Interviewer: The target is an OmpA family protein from Flavobacterium soyae: MTDIIKYLKNVKNTSVLVAGHSDNVGNRDLNIALAQKRADFSKNYLIKNGIEASRIVTESKGPDEPIGDNMTSEGKASNRRTVITIK

The starting nanobody, numbered sequentially along its chain, is: QVQLVESGGGVVQAGGSLRLSCAASGSIDNIDPMAWYRQAPGNVRRLVAAIVVGVGVTNYEDSVRGRFTISRDNAENTVSLQMNSLKPEDTAIYYCNVEKFNVETLRAIESWGQGTQVTVSS

Structure prediction before any mutation:
């Protein structure tokens, strides 16, 4: 996260998309809400470190975009994440 | 690191009630969700109930819906499971589970309690 914060402070005409993700445990409504909470935790950290709120957009992808195998504990852990994209 | 301490397990007759409690301590920032799992003998550990804090979104296993209620105490790092109308098939070790989101790694890490036994006699 430190390198992303340094970049955003140096290139102030950019915005950032913060996308939350979940594993597949539990129902969809739970996982959508949880993924949004992860995005919000990340956004709040960016704001605390001096990034303007107007530059930050959050979204929840819920369980819809896995990168790991949800049949394994390691895969589920990989899916419980936030992805930051600079626009 | 999050430490979890469960309490409230025991032996109860069918139709009775128990209230499980789980207190989280240590590095407790960015904890969400909080959940209860159970494991009956010879079975895998399964989700019983989960709650996302603040918004109050809950999830229940079908077999406990209407009988069990998950709740989080006011601004506390304590999650409770009120178990009513208990049946012999509810007999299991019940585990508290929480996730802590790490803003530096952008990953959530699970923590588990050691479990509390619930035994429902017929």
């Amino acid at each position: 996260m430190t390198d992303i914060i340094k970049y955003l402070k140096n290139v102030k005409n950019t915005s950032v998309l913060v996308a939350g993700h979940s594993d597949n445990v539990g129902n969809r409504d739970l996982n959508i809400a949880l993924a949004q909470k992860r995005a919000d935790f990340s956004k709040n950290y960016l704001i605390k470190n001096g990034i303007e709120a107007s530059r930050i957009v959050t979204e929840s992808k819920g369980p819809d975009e896995p990168i790991g195998d949800n049949m394994t504990s390691e895969g589920k852990a990989s899916n419980r994440r936030t992805v930051i994209t600079i626009k | 690191q999050v430490q979890l301490v469960e309490s409230g397990g025991g032996v109860v007759q069918a139709g009775g009630s128990l209230r499980l409690s789980c207190a989280a301590s240590g590095s407790i920032d960015n904890i969400d969700p909080m959940a209860w799992y159970r494991q009956a003998p010879g079975n895998v550990r399964r989700l019983v109930a989960a709650i996302v804090v603040g918004v109050g979104v809950t999830n229940y296993e079908d077999s406990v819906r209407g009988r069990f209620t998950i709740s989080r105490d006011n601004a506390e790092n304590t999650v409770s499971l009120q178990m009513n109308s208990l049946k012999p098939e509810d007999t299991a070790i019940y585990y508290c589970n929480v996730e802590k989101f790490n803003v530096e790694t952008l990953r959530a890490i699970e923590s588990w309690g050691q479990g509390t036994q619930v035994t429902v006699s017929s």

Designer: Every structure and binding change here is a computed prediction, not a measurement.

Interviewer: In terms of binding, is the N59Y+L106D mutant an improvement or a regression?

Designer: Neither; it is predicted to perform on par, so the starting design remains the baseline. In the binder's CDR2, Y59 keeps the same neighbors but loses a hydrogen bond to target N27. In CDR3, D106 trades nonpolar contact with target M1, T82 and I84 for an extra hydrogen bond to T82. Its backbone bond to T82 survives, which may explain the tolerance.

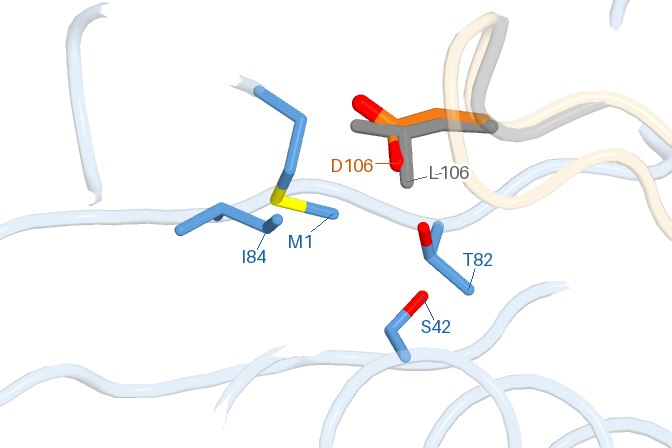
L106D beside target M1, T82 and I84, with the old side chain gray, the new one orange and target residues blue. Throughout, dashed lines are the polar contacts of just the one model drawn; the text goes by what most predictions agree on, which may be fewer bonds.

Interviewer: Tell me if F101N+R107K compromises binding.

Designer: No, predicted binding is intact, though no better, and the baseline stays. The binder's F101 ring lies against target R38, F41 and T82. Asparagine still touches F41 and hydrogen-bonds to R38, perhaps compensating for the ring. K107 rests against target R81 as the arginine does.

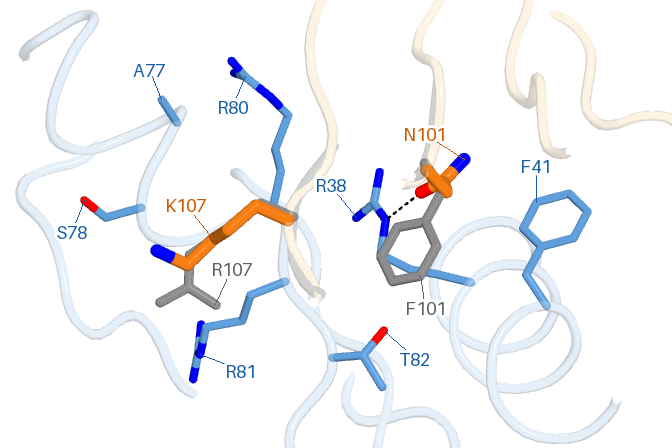
F101N+R107K with target R38, F41, R81 and T82.

Interviewer: So if I introduce E99L+E104D, does binding go down?

Designer: Yes, it is predicted to drop sharply. Binder E99 forms a salt bridge with target R38, which leucine cannot make, while E104 only grazes target M1 and Y45. That makes the lost charge the likelier cause, but the mutant cannot be placed reliably on the target, so its contacts are unknown.

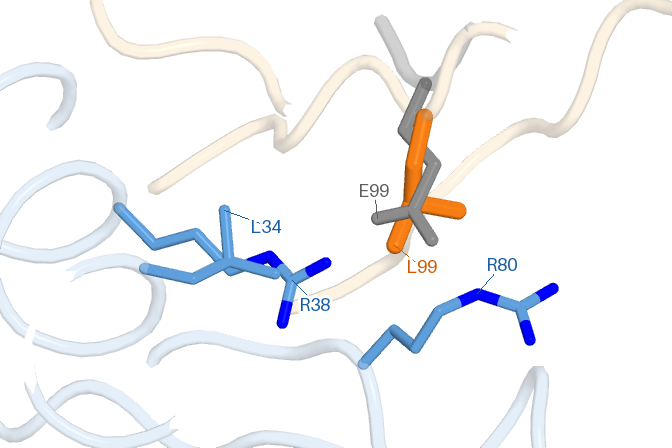
E99L, laid onto the earlier design's pose, near target L34, R38 and R80.

Interviewer: Would the binder bind better or worse after D32N+V103P?

Designer: Better, by prediction, and this becomes the baseline. In CDR1, residue 32 gives up its salt bridge to target K37 and its contact with F41, settling against L34. In CDR3, proline keeps valine's contact with target Y45 and adds F41. It may also stiffen the loop, but neither substitution can be credited alone.

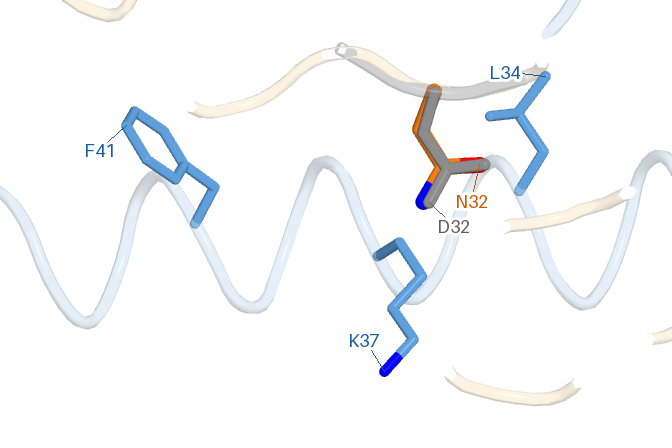
D32N among target L34, K37 and F41.

Interviewer: Is N32D+F101N an improvement or a regression over that baseline?

Designer: A large predicted regression. D32 recovers the salt bridge to target K37, while N101 again swaps the ring's contacts with target R38 and T82 for a hydrogen bond to R38. F101N is tolerated in the earlier mutant, so the surrounding sequence seems to matter; the contacts don't explain the difference.

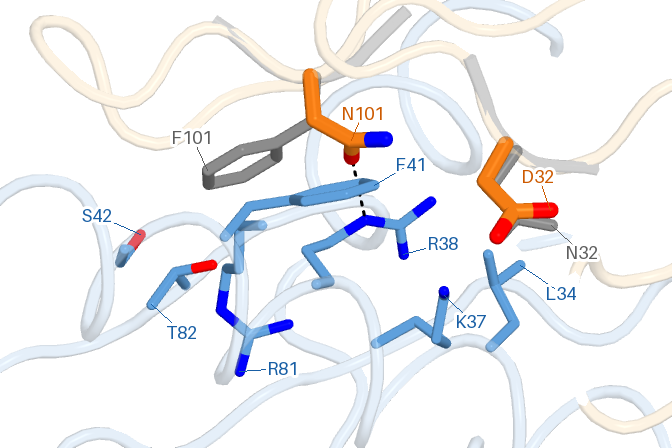
N32D+F101N with target L34, K37, R38, F41 and T82.

Interviewer: Does N30K+N32F compromise binding?

Designer: Yes, severely, in the model. Binder residue 30 still touches target F41, while F32 leaves target L34 for K37, R38 and F41, and binder V52 loses target A33. A bulky ring may shift the binder along this helix, and an added positive charge may be unwelcome near K37 and R38.

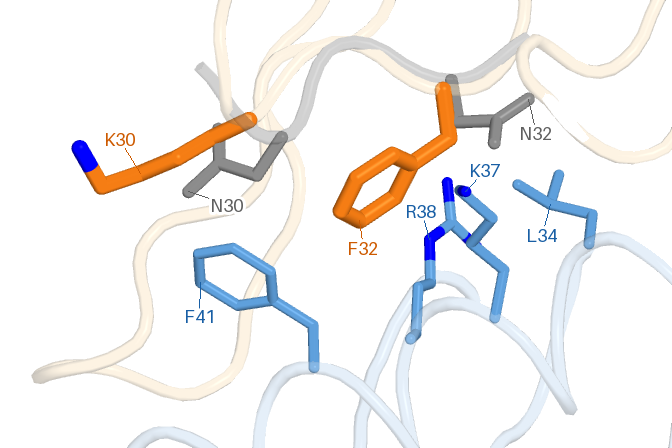
N30K+N32F beside target L34, K37, R38 and F41.

Interviewer: If I introduce E104Y+E110Q, does binding fall?

Designer: Yes, the predicted fall is steep. In this baseline, binder E104 lies against target Y45, hydrogen-bonds to T2 and Y45, and pairs its backbone with that of M1. Tyrosine only skims those residues. Q110 also draws away from target R80. Removing both carboxylates plausibly weakens both patches.

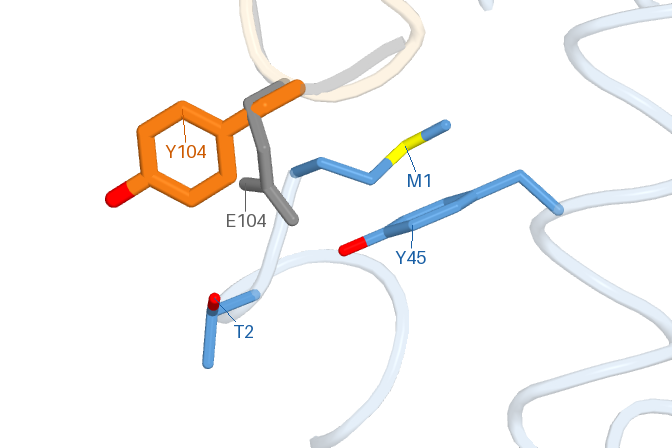
E104Y near target M1, T2 and Y45.

Interviewer: Would binding be better or worse after L106M+R107L?

Designer: Better, as computed, and both substitutions join the baseline. M106 still touches target M1 and I84 and holds the backbone bond to T82, though it no longer nestles against that residue. L107 stays beside target R81. Removing a positive charge next to an arginine could help, which fits the lack of gain in the mutant carrying lysine there, but the effect isn't isolated.

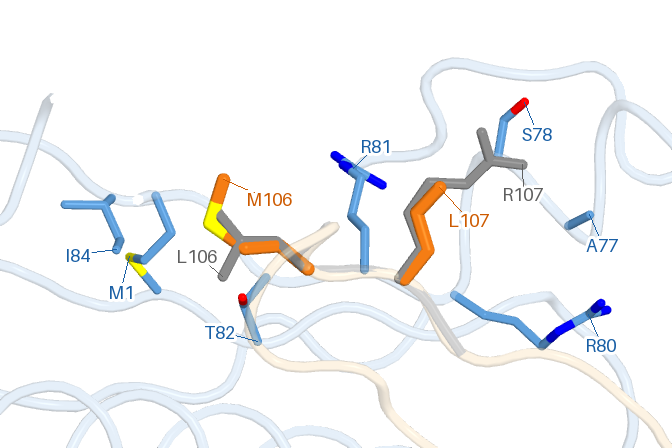
L106M+R107L with target M1, R81, T82 and I84.

Interviewer: Is the N32D+P33L mutant an improvement or a regression?

Designer: A predicted improvement, and the new baseline. This time D32 forms its salt bridge with target R38, while touching L34 and K37. L33 keeps proline's contact with target L34 and extends to L30, covering more of the helix's hydrophobic face. Binder A50 and V53 regain contact with target L30 and K37 respectively, although E110 slips from target R80. The leucine may help position the aspartate.

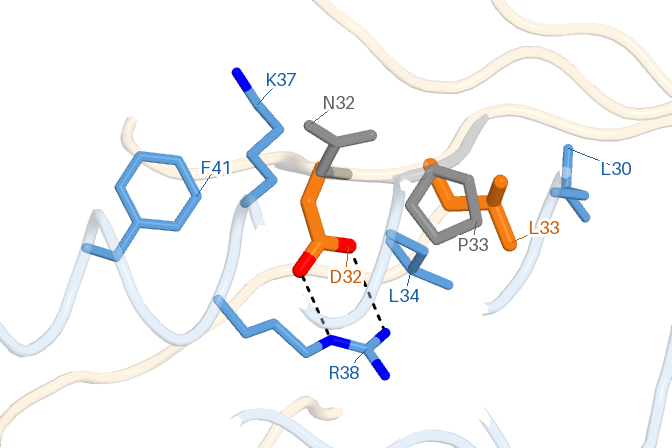
N32D+P33L against target L30, L34, K37 and R38.

Interviewer: Tell me if L33P+F101Y compromises binding.

Designer: Yes, predicted binding is badly compromised. P33 no longer reaches target L30, and binder D32 switches its salt bridge from target R38 back to K37. Y101 keeps the ring's contacts and adds hydrogen bonds to target S42 and T82. The disturbed CDR1 may outweigh those bonds, or burying the hydroxyl may carry its own cost.

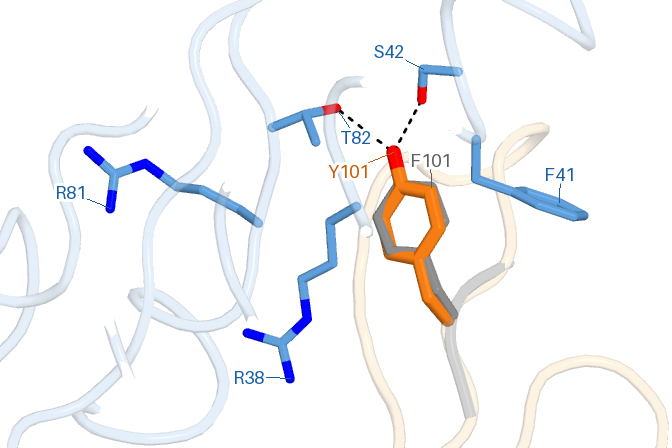
F101Y with target R38, F41, S42 and T82.

Interviewer: So with L107F+E110D, does binding go down?

Designer: No, it is expected to hold steady, and the baseline is unchanged. F107 touches target S78 as well as R81, and D110 makes a salt bridge to target R80, which the glutamate hardly reaches. These extra contacts bring no evident benefit.

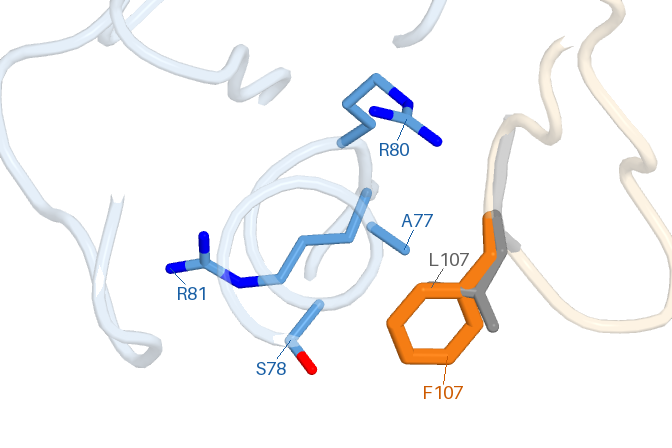
L107F beside target S78, R80 and R81.

Interviewer: Would the binder do better or worse with A50V+F101D?

Designer: Much worse, according to the prediction. V50 meets target L30 just as alanine does. D101 keeps only target F41, losing R38 and T82, and binder L33 and V52 lose some contact with the helix. I suspect position 101: aspartate is costly to bury, and it doesn't form the bond to R38 that asparagine does.

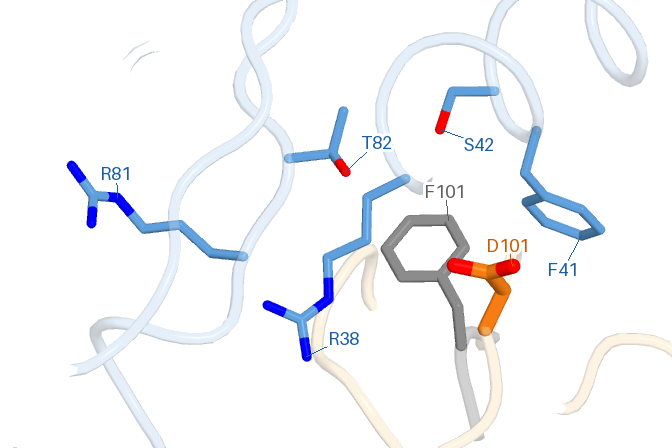
F101D among target R38, F41 and T82.

Interviewer: Is T58Y+P103W an improvement or a regression over the baseline?

Designer: A large regression in predicted binding. Binder residue 58 stays at the fringe, near target N27 and L30. W103 spreads across target F41, S42 and Y45, whereas proline here touches just Y45, but binder E104 loses its contact with Y45 and V53 loosens against target K37. The large ring may crowd its neighbors.

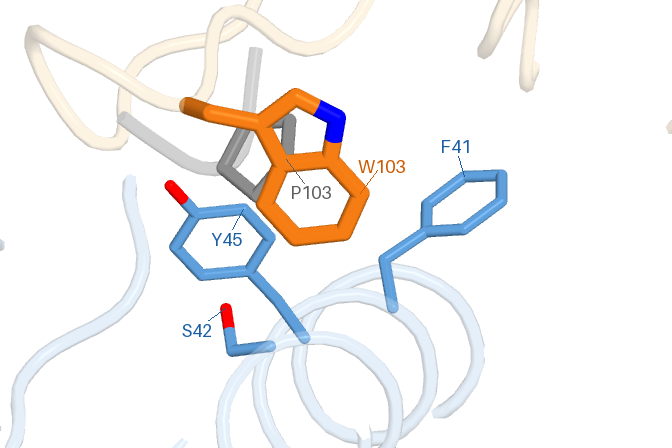
P103W against target F41, S42 and Y45.

Interviewer: Tell me whether A108T+E110D compromises binding.

Designer: Yes, modelled binding suffers greatly. Binder A108 holds target R80 through backbone hydrogen bonding. Threonine keeps the backbone pairing but presses against target R38 and R80 and hydrogen-bonds to R38. D110 scarcely reaches R80 this time. Since E110D is tolerated alongside L107F, threonine is the likelier culprit, perhaps intruding where binder D32 and E99 engage R38.

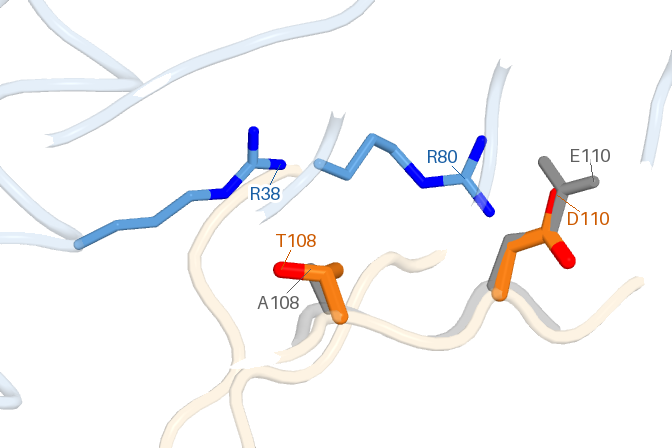
A108T+E110D with target R38 and R80.

Interviewer: If I introduce E99W+A108Q, does binding drop?

Designer: Yes, a large drop is predicted. W99 leans on target R80 and forfeits the salt bridge to R38. Q108, like threonine, contacts both arginines and hydrogen-bonds to R38. Binder M106 also loses its backbone bond to target T82, and L47 and A50 part from target V25 and L30, suggesting that the added bulk unseats the binder.

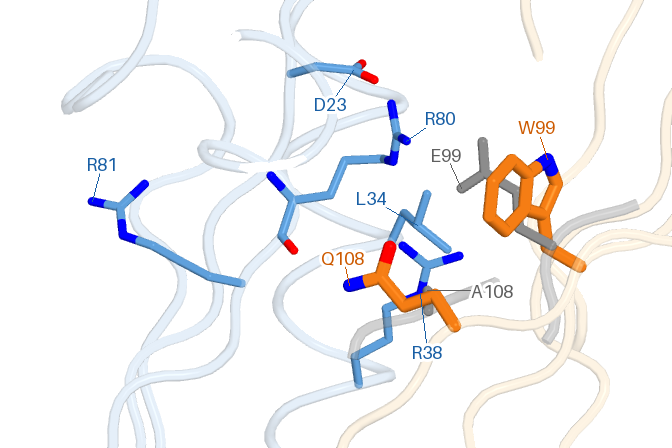
E99W+A108Q near target D23, R38 and R80.

Interviewer: Would binding be better or worse after V57I+T58A?

Designer: Neither; it is expected to be similar, so the baseline stands. I57 keeps target L30 but loses A33, binder A50 loses L30, and residue 58 remains peripheral. This edge of CDR2 seems to tolerate modest changes.

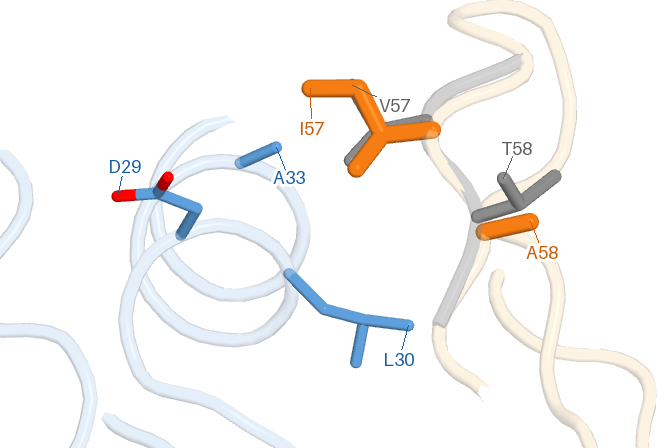
V57I+T58A beside target D29, L30 and A33.

Interviewer: Which design comes out best overall?

Designer: The one carrying P33L+V103P+L106M+R107L, with residue 32 back to its original aspartate. Its interface is confidently modelled, and it is predicted to bind far better than the start: QVQLVESGGGVVQAGGSLRLSCAASGSIDNIDLMAWYRQAPGNVRRLVAAIVVGVGVTNYEDSVRGRFTISRDNAENTVSLQMNSLKPEDTAIYYCNVEKFNPETMLAIESWGQGTQVTVSS

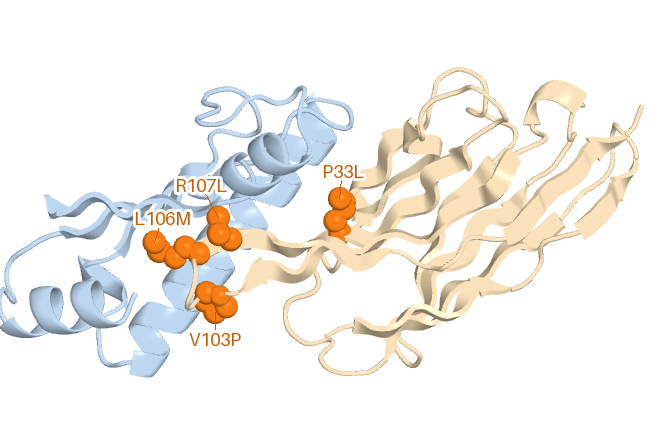
The final complex, with the target pale blue, the binder pale orange and the side chains that differ from the start as orange spheres.

Interviewer: What does this target want from a binder?

Designer: The predictions favor nonpolar side chains at binder 33, 50, 52 and 57, covering target L30, A33 and L34, and acids at 32 and 99 pairing with target R38. They favor phenylalanine at 101 against target R38, F41 and T82, with compact P103 and acidic E104 beside target Y45. Further along CDR3, the backbones of 106 and 108 bond to target T82 and R80, with methionine at 106, an uncharged side chain at 107 beside target R81, and a small alanine at 108.

They argue against losing the acid at binder 99, enlarging 108, putting aspartate at 101, or placing large aromatics at 32, 103 or 104. Those warnings are inferences, since every mutant pairs its substitutions. Extra contacts alone are a poor guide: several mutants add hydrogen bonds and are still predicted to bind much worse.